# Asking a phage baseplate protein what it wants from an antibody

Target, the cyanophage baseplate Pam3 plug gp18 domain-containing protein: MYKIKLKSMPYQEFHFTIRDCKLRVTLRYNSIGTQWFMDVYDVKKQKVIVQGAALVVGTPILWRSPTEYYFYLTDEEQLGLDPIFMDDLDSRCVLHVGLKSEVLDEAI

Starting antibody, heavy-chain then light-chain variable domain, each numbered sequentially: VH: QVQLVQSGAEVKKPGSSVKVSCKASGGSLRYRAVSWVRQAPGQGLEWMGGIISLLDKINYAQKFQGRVTITADESSAYMELSSLRSEDTAVYYCATSELFFSFYRFAYWGQGTLVTVSS VL: DIQMTQSPSTLSASVGDRVTITCRASQNIKKNLAWYQQKPGKAPNLLIYKADTLNTGVPSRFSGSGSGTEFTLTISSLQPDDLATYYCQQDRKPPTFGQGTKVEVK

Folding the sequences together gives this model.
């Protein structure tokens, strides 16, 4: 898995490539609901992968989707706390991206 | 956050079986690998096997293949060791890891269960 | 299976001493190594993973180094709370442990 460097900003957007997929990822903070959401767009396929996925610690995002990749959010203080403040993504919560095949290959 | 509580100590006769339980609180075992590690008195640590519930995968150490059975549900894991011998006298630990980083990085451990096999 | 060999088996040291424990793997394991501390009557406790990364809550006097086949755990200034047995472990399948290093009071 790779770490994605994030900022304490209520809207942030970044691109990266994984397994020949060029992804545009958007993170949005909802100050009313105190939640972070993620949108994923596949630039090459011109396809929306997901909109409004809640950033929740310890549950893989897109694991059940037909993608080769998934996202995983950690709490580096090991309290199991979802990001509810704008600055939680700056240090306490870390977003990772990984390949499902690497998890499955380790199991064998 | 995850806490692992194991079943109590047991005294067994040679040739019998023992089943040790490991209950998770403060979290689910769904996205975790659960392993069983034993330690004979005065000896080191020995991995016996583990279960990865998300992938329906169970791995056994070759030494214990055929004698050990590992199962799990969302909140508990179980290890059963059959055909007990005096050499099986040990403390048995359950240990968990976060599945997506490593199956065998044991970040959380149960308190251990002493199994004594008396002849 | 990958054999893990620790040295020394037993180490006598005084409070305040710098303590070094070595672990060798029978084949290249990159940085796939963890260190555990175990006190008598207690379960092991994860100190270091990926050879050099401190686990949450571990005092900064603990450090790890190495890659490939040779690895080192260092305690920069031994405290009374550090008197324990230490195990290295490679974390690939099947996971294997070193035989342990007991740290005793001199």
């Amino acid at each position: 898995m790779y770490k994605i460097k994030l900022k304490s900003m209520p809207y942030q957007e970044f691109h990266f490539t994984i397994r020949d997929c060029k992804l545009r990822v958007t993170l949005r903070y909802n100050s009313i609901g105190t939640q972070w959401f993620m949108d994923v767009y596949d630039v090459k396929k011109q396809k929306v992968i997901v909109q409004g996925a809640a950033l929740v610690v310890g549950t893989p995002i897109l694991w059940r989707s037909p993608t080769e990749y998934y996202f995983y959010l950690t709490d580096e203080e090991q309290l199991g706390l979802d990001p509810i403040f704008m600055d939680d993504l700056d240090s306490r919560c870390v977003l990772h991206v990984g390949l499902k095949s690497e998890v499955l290959d380790e199991a064998i | 956050q995850v806490q692992l509580v194991q079943s109590g100590a047991e005294v067994k006769k040679p040739g019998s079986s023992v089943k040790v339980s490991c209950k998770a609180s403060g979290g689910s075992l769904r996205y975790r690998a659960v392993s069983w590690v034993r330690q004979a008195p005065g000896q080191g640590l020995e991995w016996m096997g583990g279960i990865i519930s998300l992938l329906d995968k169970i791995n056994y150490a070759q030494k214990f293949q055929g004698r050990v059975t590992i199962t799990a549900d969302e909140s508990s894991a179980y290890m059963e060791l059959s055909s007990l011998r005096s050499e099986d006298t040990a403390v048995y630990y359950c240990a968990t890891s976060e599945l997506f980083f490593s199956f065998y990085r044991f970040a959380y451990w149960g308190q251990g269960t002493l199994v004594t096999v008396s002849s | 299976d990958i054999q893990m060999t620790q040295s020394p088996s037993t180490l006598s040291a005084s409070v305040g001493d710098r303590v070094t424990i070595t672990c060798r793997a029978s084949q290249n394991i990159k940085k796939n190594l963890a260190w555990y501390q175990q006190k008598p009557g207690k379960a092991p406790n994860l100190l270091i993973y990926k050879a050099d990364t401190l686990n949450t809550g571990v005092p900064s006097r603990f450090s790890g180094s190495g890659s490939g086949t040779e690895f080192t755990l260092t305690i920069s200034s031994l405290q009374p709370d550090d008197l324990a047995t230490y195990y290295c472990q490679q974390d690939r399948k099947p996971p294997t442990f070193g035989q342990g290093t007991k740290v005793e009071v001199k």

Every structure and binding effect described here is computed by a model; none has been measured in an experiment.

## The heavy-chain loops against the target's strands and C-terminal helix

What happens if Y31E in CDR-H1, L54V in CDR-H2 and F103G + Y108R in CDR-H3 enter the heavy-chain together? This candidate scores far below the starting design, which remains the working design. The model offers no dependable pose, so only the old contacts can be read. Heavy-chain Tyr31 packs against target Thr59 and Pro60, Leu54 against Trp63, and Phe103 against Val103, Glu106 and Ala107; Tyr108 just grazes Gln78. Glycine probably costs much of the packing at 103, but four changes share the loss.

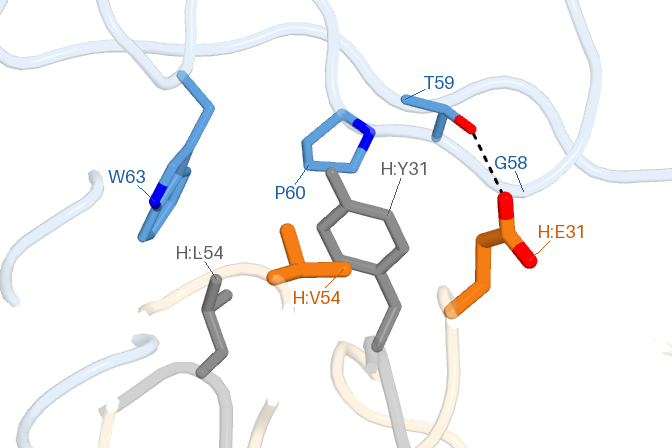
Heavy-chain Y31E + L54V near target Gly58, Thr59, Pro60 and Trp63; old side chains are gray, new ones orange, target residues blue. Here and below, any dashes link polar atoms that lie close in one sampled model; a bond that most other predictions lack is treated as absent in the text.

Can the heavy-chain take Y31T, along with E98D + F100D + Y108A in CDR-H3? The answer is a large predicted loss, again without a trustworthy pose, and the working design stands. Heavy-chain Phe100 had been filling a greasy site made by target Met1, Pro60, Trp63, Tyr70, Tyr72 and Val103, while Glu98 hydrogen-bonded to Tyr72. A negative charge at 100 likely suits such a site badly.

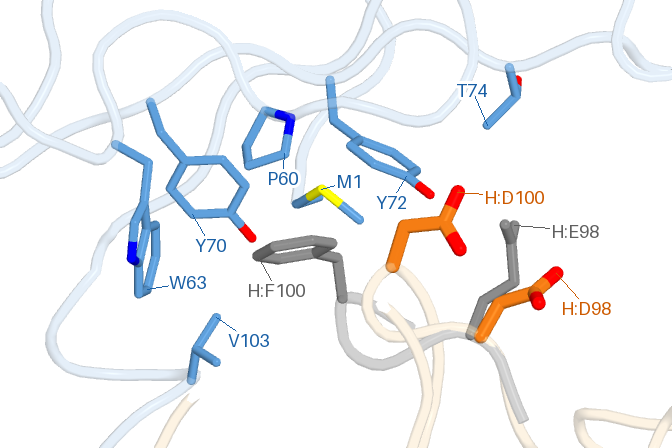
Heavy-chain F100D + E98D, laid onto the earlier design's pose, with target Met1, Pro60, Trp63, Tyr70, Tyr72, Thr74 and Val103.

Would a milder set do, with heavy-chain E98D + F100H + Y108F and light-chain N55Y in CDR-L2? It scores below the working design, which is kept. Heavy-chain His100 now packs on target Met1, Tyr72, Thr74 and His96, giving up Pro60, Trp63, Tyr70 and Val103, while neighbouring Phe101 loses Thr74 and His96. Asp98 drops the hydrogen bond to Tyr72. Light-chain residue 55 only brushes Gln78, before and after. Histidine is perhaps too polar to replace phenylalanine here.

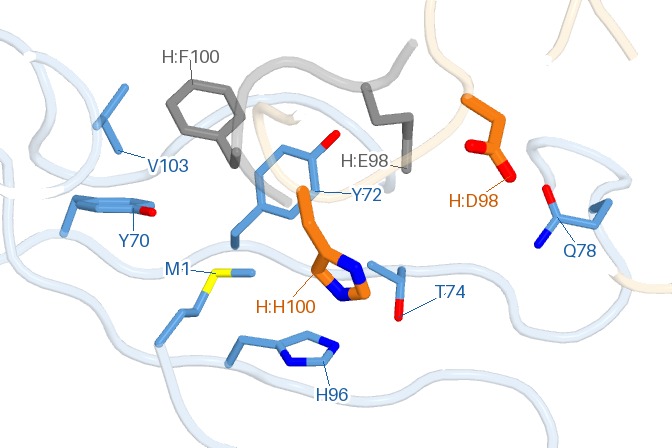
Heavy-chain F100H + E98D beside target Met1, Tyr70, Tyr72, Thr74, Gln78, His96 and Val103.

What of Y31F, L55Y in CDR-H2, and F101L + S102H in CDR-H3, all in the heavy-chain? A large predicted loss follows, and the working design is unchanged. No reliable placement emerges. Beforehand, heavy-chain Leu55 packs on target Leu104, Phe101 covers Met1, Tyr72, Thr74 and His96, and Ser102 has only a faint touch on Glu106. Leucine lacks the ring of Phe101, which may matter, but the contacts cannot apportion the blame.

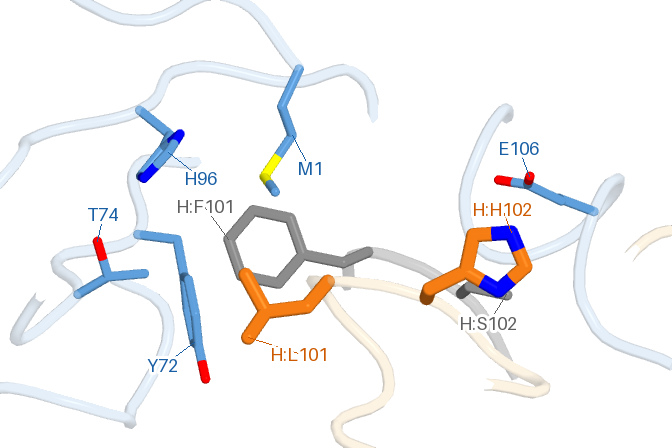
Heavy-chain F101L + S102H with target Met1, Tyr72, Thr74, His96 and Glu106.

How much does the heavy-chain CDR-H3 depend on its greasy residues? Try L99T + F100K + F101T + F103H. The candidate scores far below the working design, which stays in place, and its pose cannot be trusted. Leu99 had no steady contact to lose, but the three phenylalanines carried packing from target Met1 and Tyr72 across to Glu106 and Ala107. Replacing all three with polar or charged side chains probably strips away that hydrophobic cover.

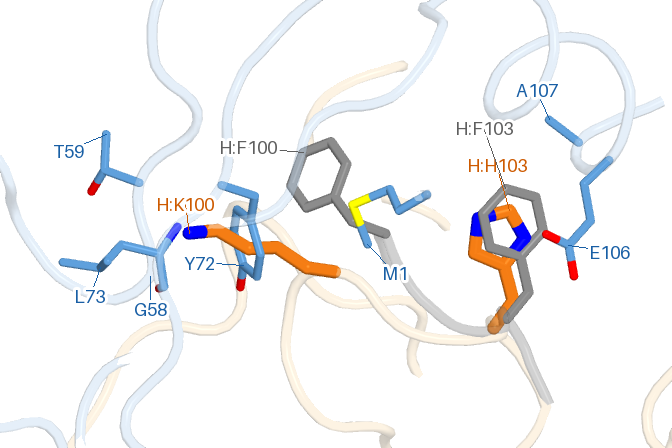
Heavy-chain F100K + F103H, laid onto the earlier design's pose, with target Met1, Gly58, Thr59, Tyr72, Leu73, Glu106 and Ala107.

Are near-relatives safer, as in heavy-chain L54I + L55I + F103Y + Y108F? This is a plain predicted loss, so the working design holds. Yet heavy-chain Ile54 keeps target Trp63 and adds Pro60, and Ile55 keeps Leu104. Tyr103 hydrogen-bonds to the backbone of Val103 but loses its packing there, along with its own backbone's bond to Glu106. Glu98 also loses Tyr72. With gains and losses so mixed, the contacts do not settle the cause.

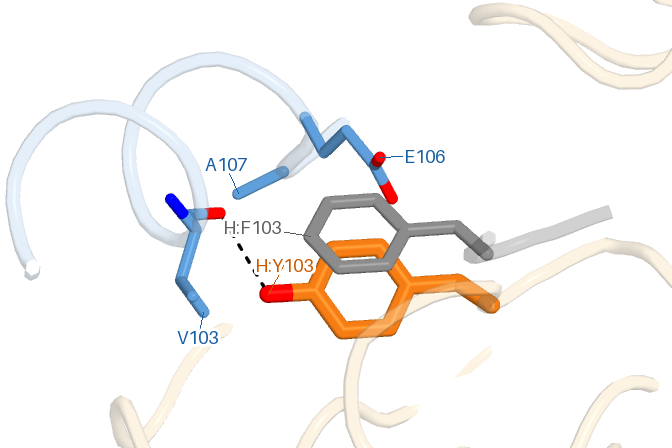
Heavy-chain F103Y against target Val103, Glu106 and Ala107.

## The tip of heavy-chain CDR-H3 and the light-chain edge

What if the heavy-chain takes I52L + L54F in CDR-H2 and E98R + L99Y in CDR-H3? Here comes a predicted gain, and this candidate becomes the working design. Heavy-chain Phe54 now packs on target Pro60, Trp63 and Arg64, where leucine reached only Trp63. Tyr99 finds Tyr72 and Thr74, where Leu99 had nothing steady. Arg98 trades a hydrogen bond with Tyr72 for bonding and packing on Gln78. Leu52, by contrast, gives up Ala107. Broader aromatic surface at 54 and 99 is a likely contributor, though the four are not separated.

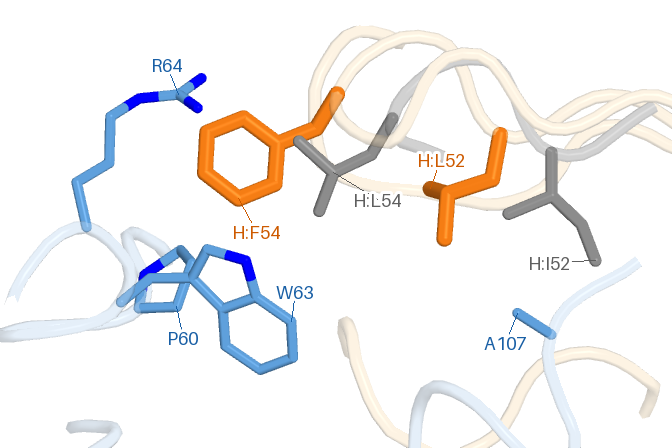
Heavy-chain L54F + I52L with target Pro60, Trp63, Arg64 and Ala107.

Could charge serve better at the tip, using heavy-chain R98G + Y99R with light-chain K30D in CDR-L1 and R92Y in CDR-L3? The candidate scores below the working design and is set aside. Heavy-chain Arg99 gains a salt bridge with target Glu76 but loses Tyr72, and Gly98 leaves Gln78. Light-chain Tyr92 loses both the salt bridge and the packing that Arg92 had with Glu106; residue 30 has no steady contact either way. Losing that opposite-charge pairing plausibly hurts.

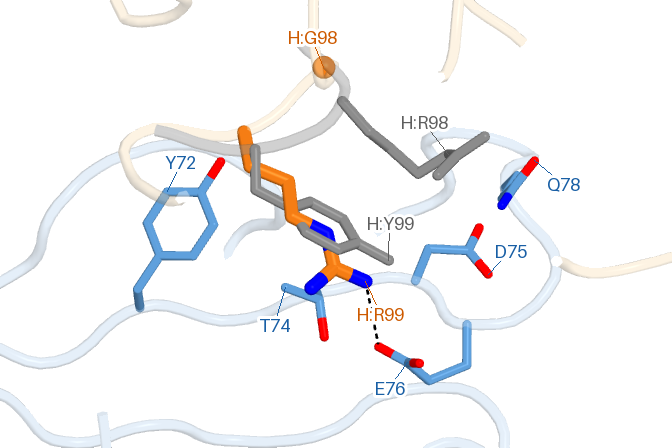
Heavy-chain Y99R + R98G near target Tyr72, Thr74, Asp75, Glu76 and Gln78.

And if the charge at light-chain 92 is reversed, with R92E alongside heavy-chain Y104T in CDR-H3? The result is a large predicted loss; the working design stays. The whole pose shifts. Light-chain Glu92 has no steady contact, and heavy-chain Thr104 swaps packing on target Ile108 for a faint touch on Glu106. A negative side chain facing the target's Glu106 probably repels it, though Y104T may share the blame.

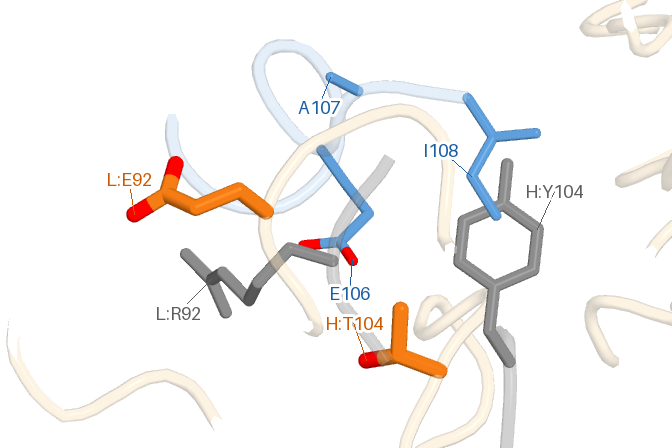
Heavy-chain Y104T and light-chain R92E around target Glu106, Ala107 and Ile108.

## The base of heavy-chain CDR-H3, and its neighbours

Does heavy-chain 103 need a ring at all? Consider S102E + F103L. There is a predicted gain, and the pair is carried into the working design. Heavy-chain Leu103 still packs on target Glu106 and Ala107, though it drops Val103; Glu102, like Ser102, makes no steady contact. Elsewhere, Tyr99 gains a hydrogen bond to Glu76 and Tyr104 one to the backbone of Glu106. The direct contacts do not explain the gain, or say which substitution brings it.

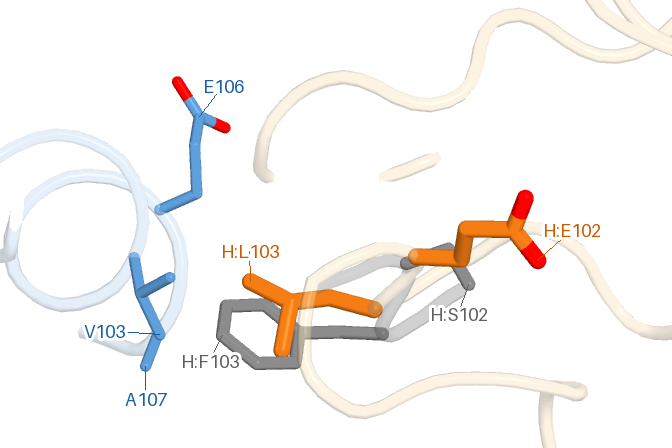
Heavy-chain F103L + S102E with target Val103, Glu106 and Ala107.

Will a flexible greasy chain do for a ring, as in heavy-chain F101M with light-chain K93L in CDR-L3? It is a predicted loss, and the working design remains. Heavy-chain Met101 keeps target Met1 and Tyr72 but lets go of Thr74 and His96. Light-chain Leu93 retains its backbone bond to Glu106 and its packing, but loses the side-chain hydrogen bonds to the backbones of Asp105 and Ile108. Leucine has no polar group to make them, a likely part of the cost.

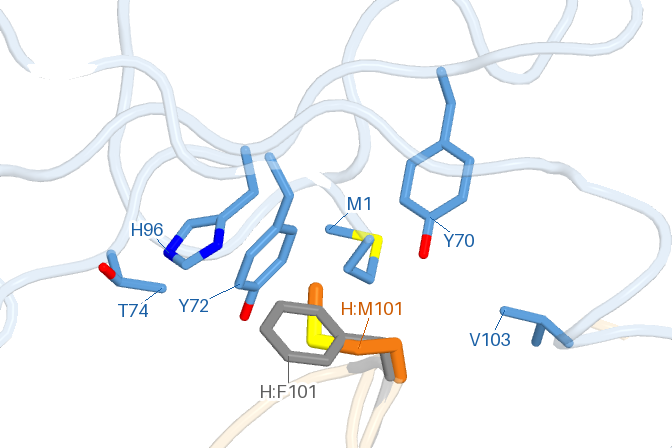
Heavy-chain F101M near target Met1, Tyr70, Tyr72, Thr74, His96 and Val103.

What do F54L + N59D in CDR-H2 and Y99G + Y108F in CDR-H3 do to the heavy-chain? The candidate scores far below the working design, which is retained, and no credible pose appears. Heavy-chain Tyr99 had packed on target Tyr72, Thr74 and Gln78 and hydrogen-bonded to Glu76 and Gln78. Asn59 had bonded to the backbone of Ile108, and Tyr108 to Gln78. Glycine has no side chain to do the work of Tyr99, so that change is one plausible culprit among four.

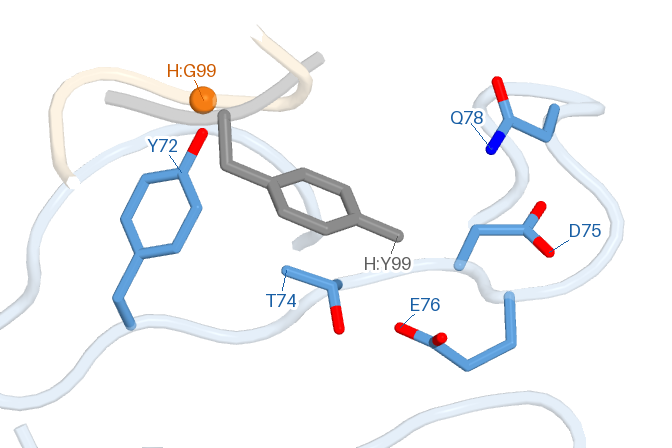
Heavy-chain Y99G beside target Tyr72, Thr74, Asp75, Glu76 and Gln78.

## Heavy-chain CDR-H2 and light-chain CDR-L3 at the target's C-terminus

Can bulk replace a lysine, with light-chain K93W joined by heavy-chain Y31F + K57V + R98H? A large predicted loss says the combination fails to improve the working design. Yet heavy-chain Phe31 and Val57 keep their predecessors' packing, and His98 even adds a hydrogen bond to target Gln78. Light-chain Trp93 loses the side-chain bonds to the backbones of Asp105 and Ile108. Removing a positive charge beside acidic Asp105 and Glu106 may contribute.

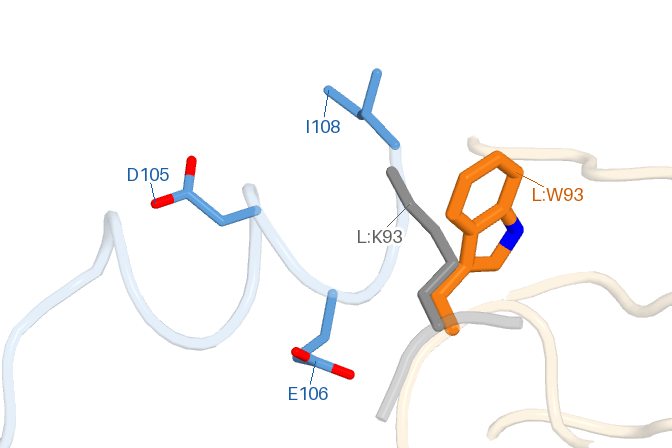
Light-chain K93W with target Asp105, Glu106 and Ile108.

What if the heavy-chain side chains shrink or turn polar: K57H + R98S + Y99N + F101L? This scores far below the working design, which stands. Heavy-chain His57 loses target Ala107, Ser98 loses Gln78, Asn99 keeps only Tyr72, and Leu101 lets go of Thr74. Hydrogen bonds from Asn59 and Tyr104 vanish too. Smaller side chains probably cover too little of the surface.

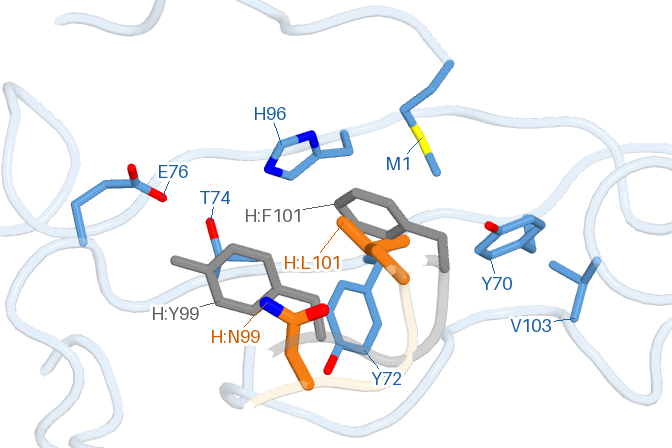
Heavy-chain F101L + Y99N around target Met1, Tyr70, Tyr72, Thr74, Glu76, His96 and Val103.

Does the heavy-chain accept L55I with Y99H + F100N + Y108H? No: it is a large predicted loss with no pose to rely on, and the working design carries on. At stake were Leu55 on target Trp63, the contacts of Tyr99 and Tyr108 described above, and Phe100 on Pro60, Trp63, Tyr70, Tyr72 and Val103. Polar asparagine is probably a poor filler for that last, largely hydrophobic site.

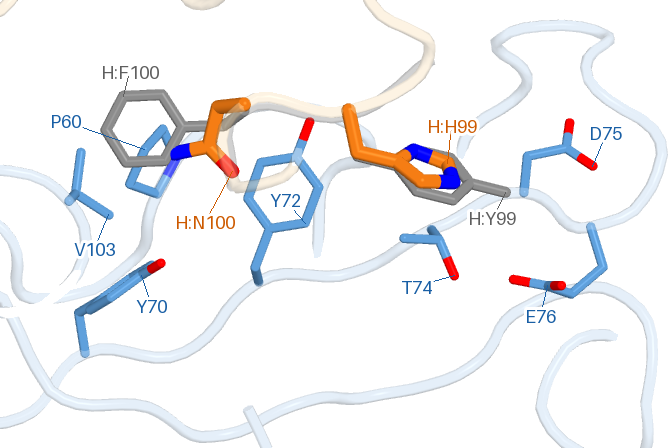
Heavy-chain F100N + Y99H with target Pro60, Tyr70, Tyr72, Thr74, Asp75, Glu76 and Val103.

If more contact is better, should heavy-chain L55Y + Y108W help? The candidate lands far below the working design, which is kept. Heavy-chain Tyr55 does hold target Trp63 and add Val103 and Leu104. But Trp108 loses the hydrogen bond to Gln78, Tyr99 loses Glu76, and Asn59 gives up Ile108. Larger side chains may disturb their neighbours; the contacts alone do not account for so large a loss.

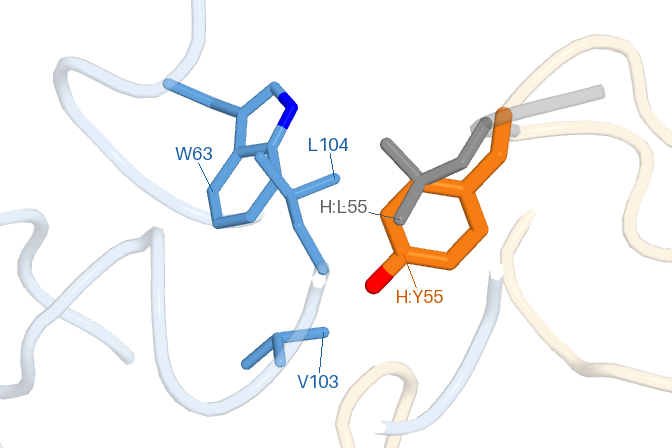
Heavy-chain L55Y against target Trp63, Val103 and Leu104.

What about more aromatic surface, F54W + L55F + F101Y, with L103G beside it in the heavy-chain? Again a large predicted loss, and no change to the working design. Heavy-chain Trp54 matches the old packing on target Pro60 and Trp63, and Phe55 adds Ile108. Tyr101, however, loses Thr74 and His96, and Gly103 barely reaches Ala107. The missing side chain at 103 is a likely weakness, not an isolated one.

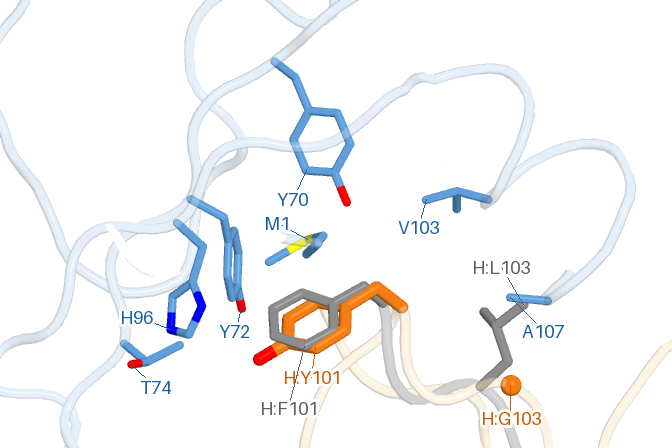
Heavy-chain F101Y + L103G near target Met1, Tyr70, Tyr72, Thr74, His96, Val103 and Ala107.

Can both lysines go greasy, with heavy-chain K57W and light-chain K93L? The pair scores below the working design, which is not replaced. Heavy-chain Trp57 keeps target Ala107 but loses Ile108. Light-chain Leu93 packs on Ala107 and Ile108, yet every hydrogen bond Lys93 made is gone, including the backbone one to Glu106. Greasy contact probably does not repay that polar loss.

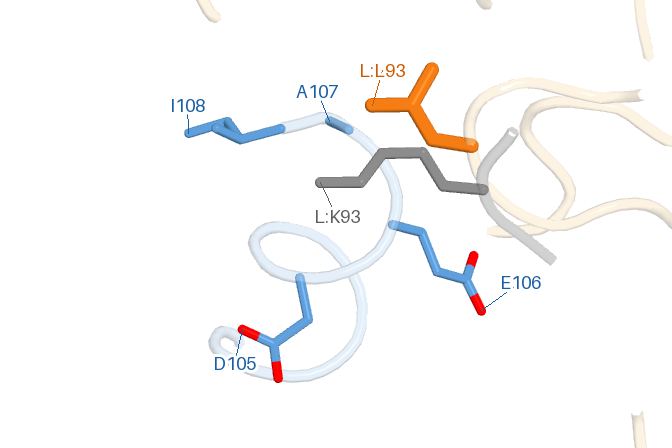
Light-chain K93L with target Asp105, Glu106, Ala107 and Ile108.

## What this target wants from a binder

The best design overall is the working design carrying heavy-chain I52L + L54F + E98R + L99Y + S102E + F103L, with a large predicted gain over the start: VH: QVQLVQSGAEVKKPGSSVKVSCKASGGSLRYRAVSWVRQAPGQGLEWMGGILSFLDKINYAQKFQGRVTITADESSAYMELSSLRSEDTAVYYCATSRYFFELYRFAYWGQGTLVTVSS VL: DIQMTQSPSTLSASVGDRVTITCRASQNIKKNLAWYQQKPGKAPNLLIYKADTLNTGVPSRFSGSGSGTEFTLTISSLQPDDLATYYCQQDRKPPTFGQGTKVEVK

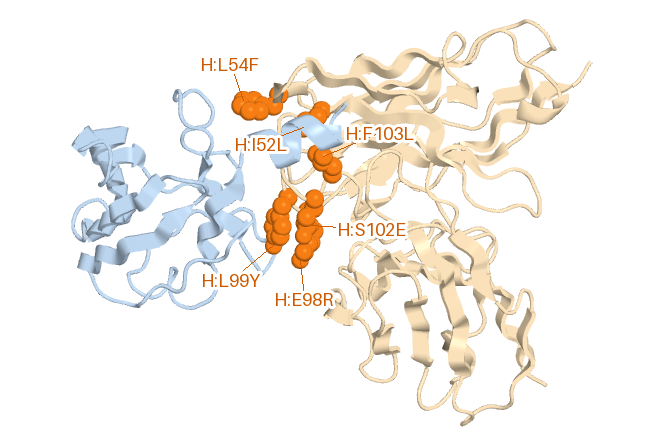
The whole final complex, target pale blue and binder pale orange, with side chains that differ from the start as orange spheres.

The predictions favor an aromatic core in heavy-chain CDR-H3. Phe100 fills the site around target Trp63, Tyr70, Tyr72 and Val103, and Asp, His, Lys and Asn there all came with losses. Phe101 covers Met1, Tyr72, Thr74 and His96; Leu, Thr, Met and even Tyr did no better. Tyr99 combines packing with hydrogen bonds, and no replacement matched it. At 103, leucine fits the best design, while glycine appears only in large losses.

In CDR-H2, Phe54 suits Pro60 and Trp63, while Leu55 is best left alone: bigger side chains there gained contacts but not score. Toward the target's C-terminus, the light-chain should offer positive charge and hydrogen bonds, with Arg92 facing Glu106 and Lys93 reaching the backbones of Asp105 and Ile108.

So avoid charged or polar side chains in the greasy centre, negative charge facing Glu106, and added bulk for its own sake. Hold these lessons loosely, since every candidate combined substitutions and no single position was tested alone.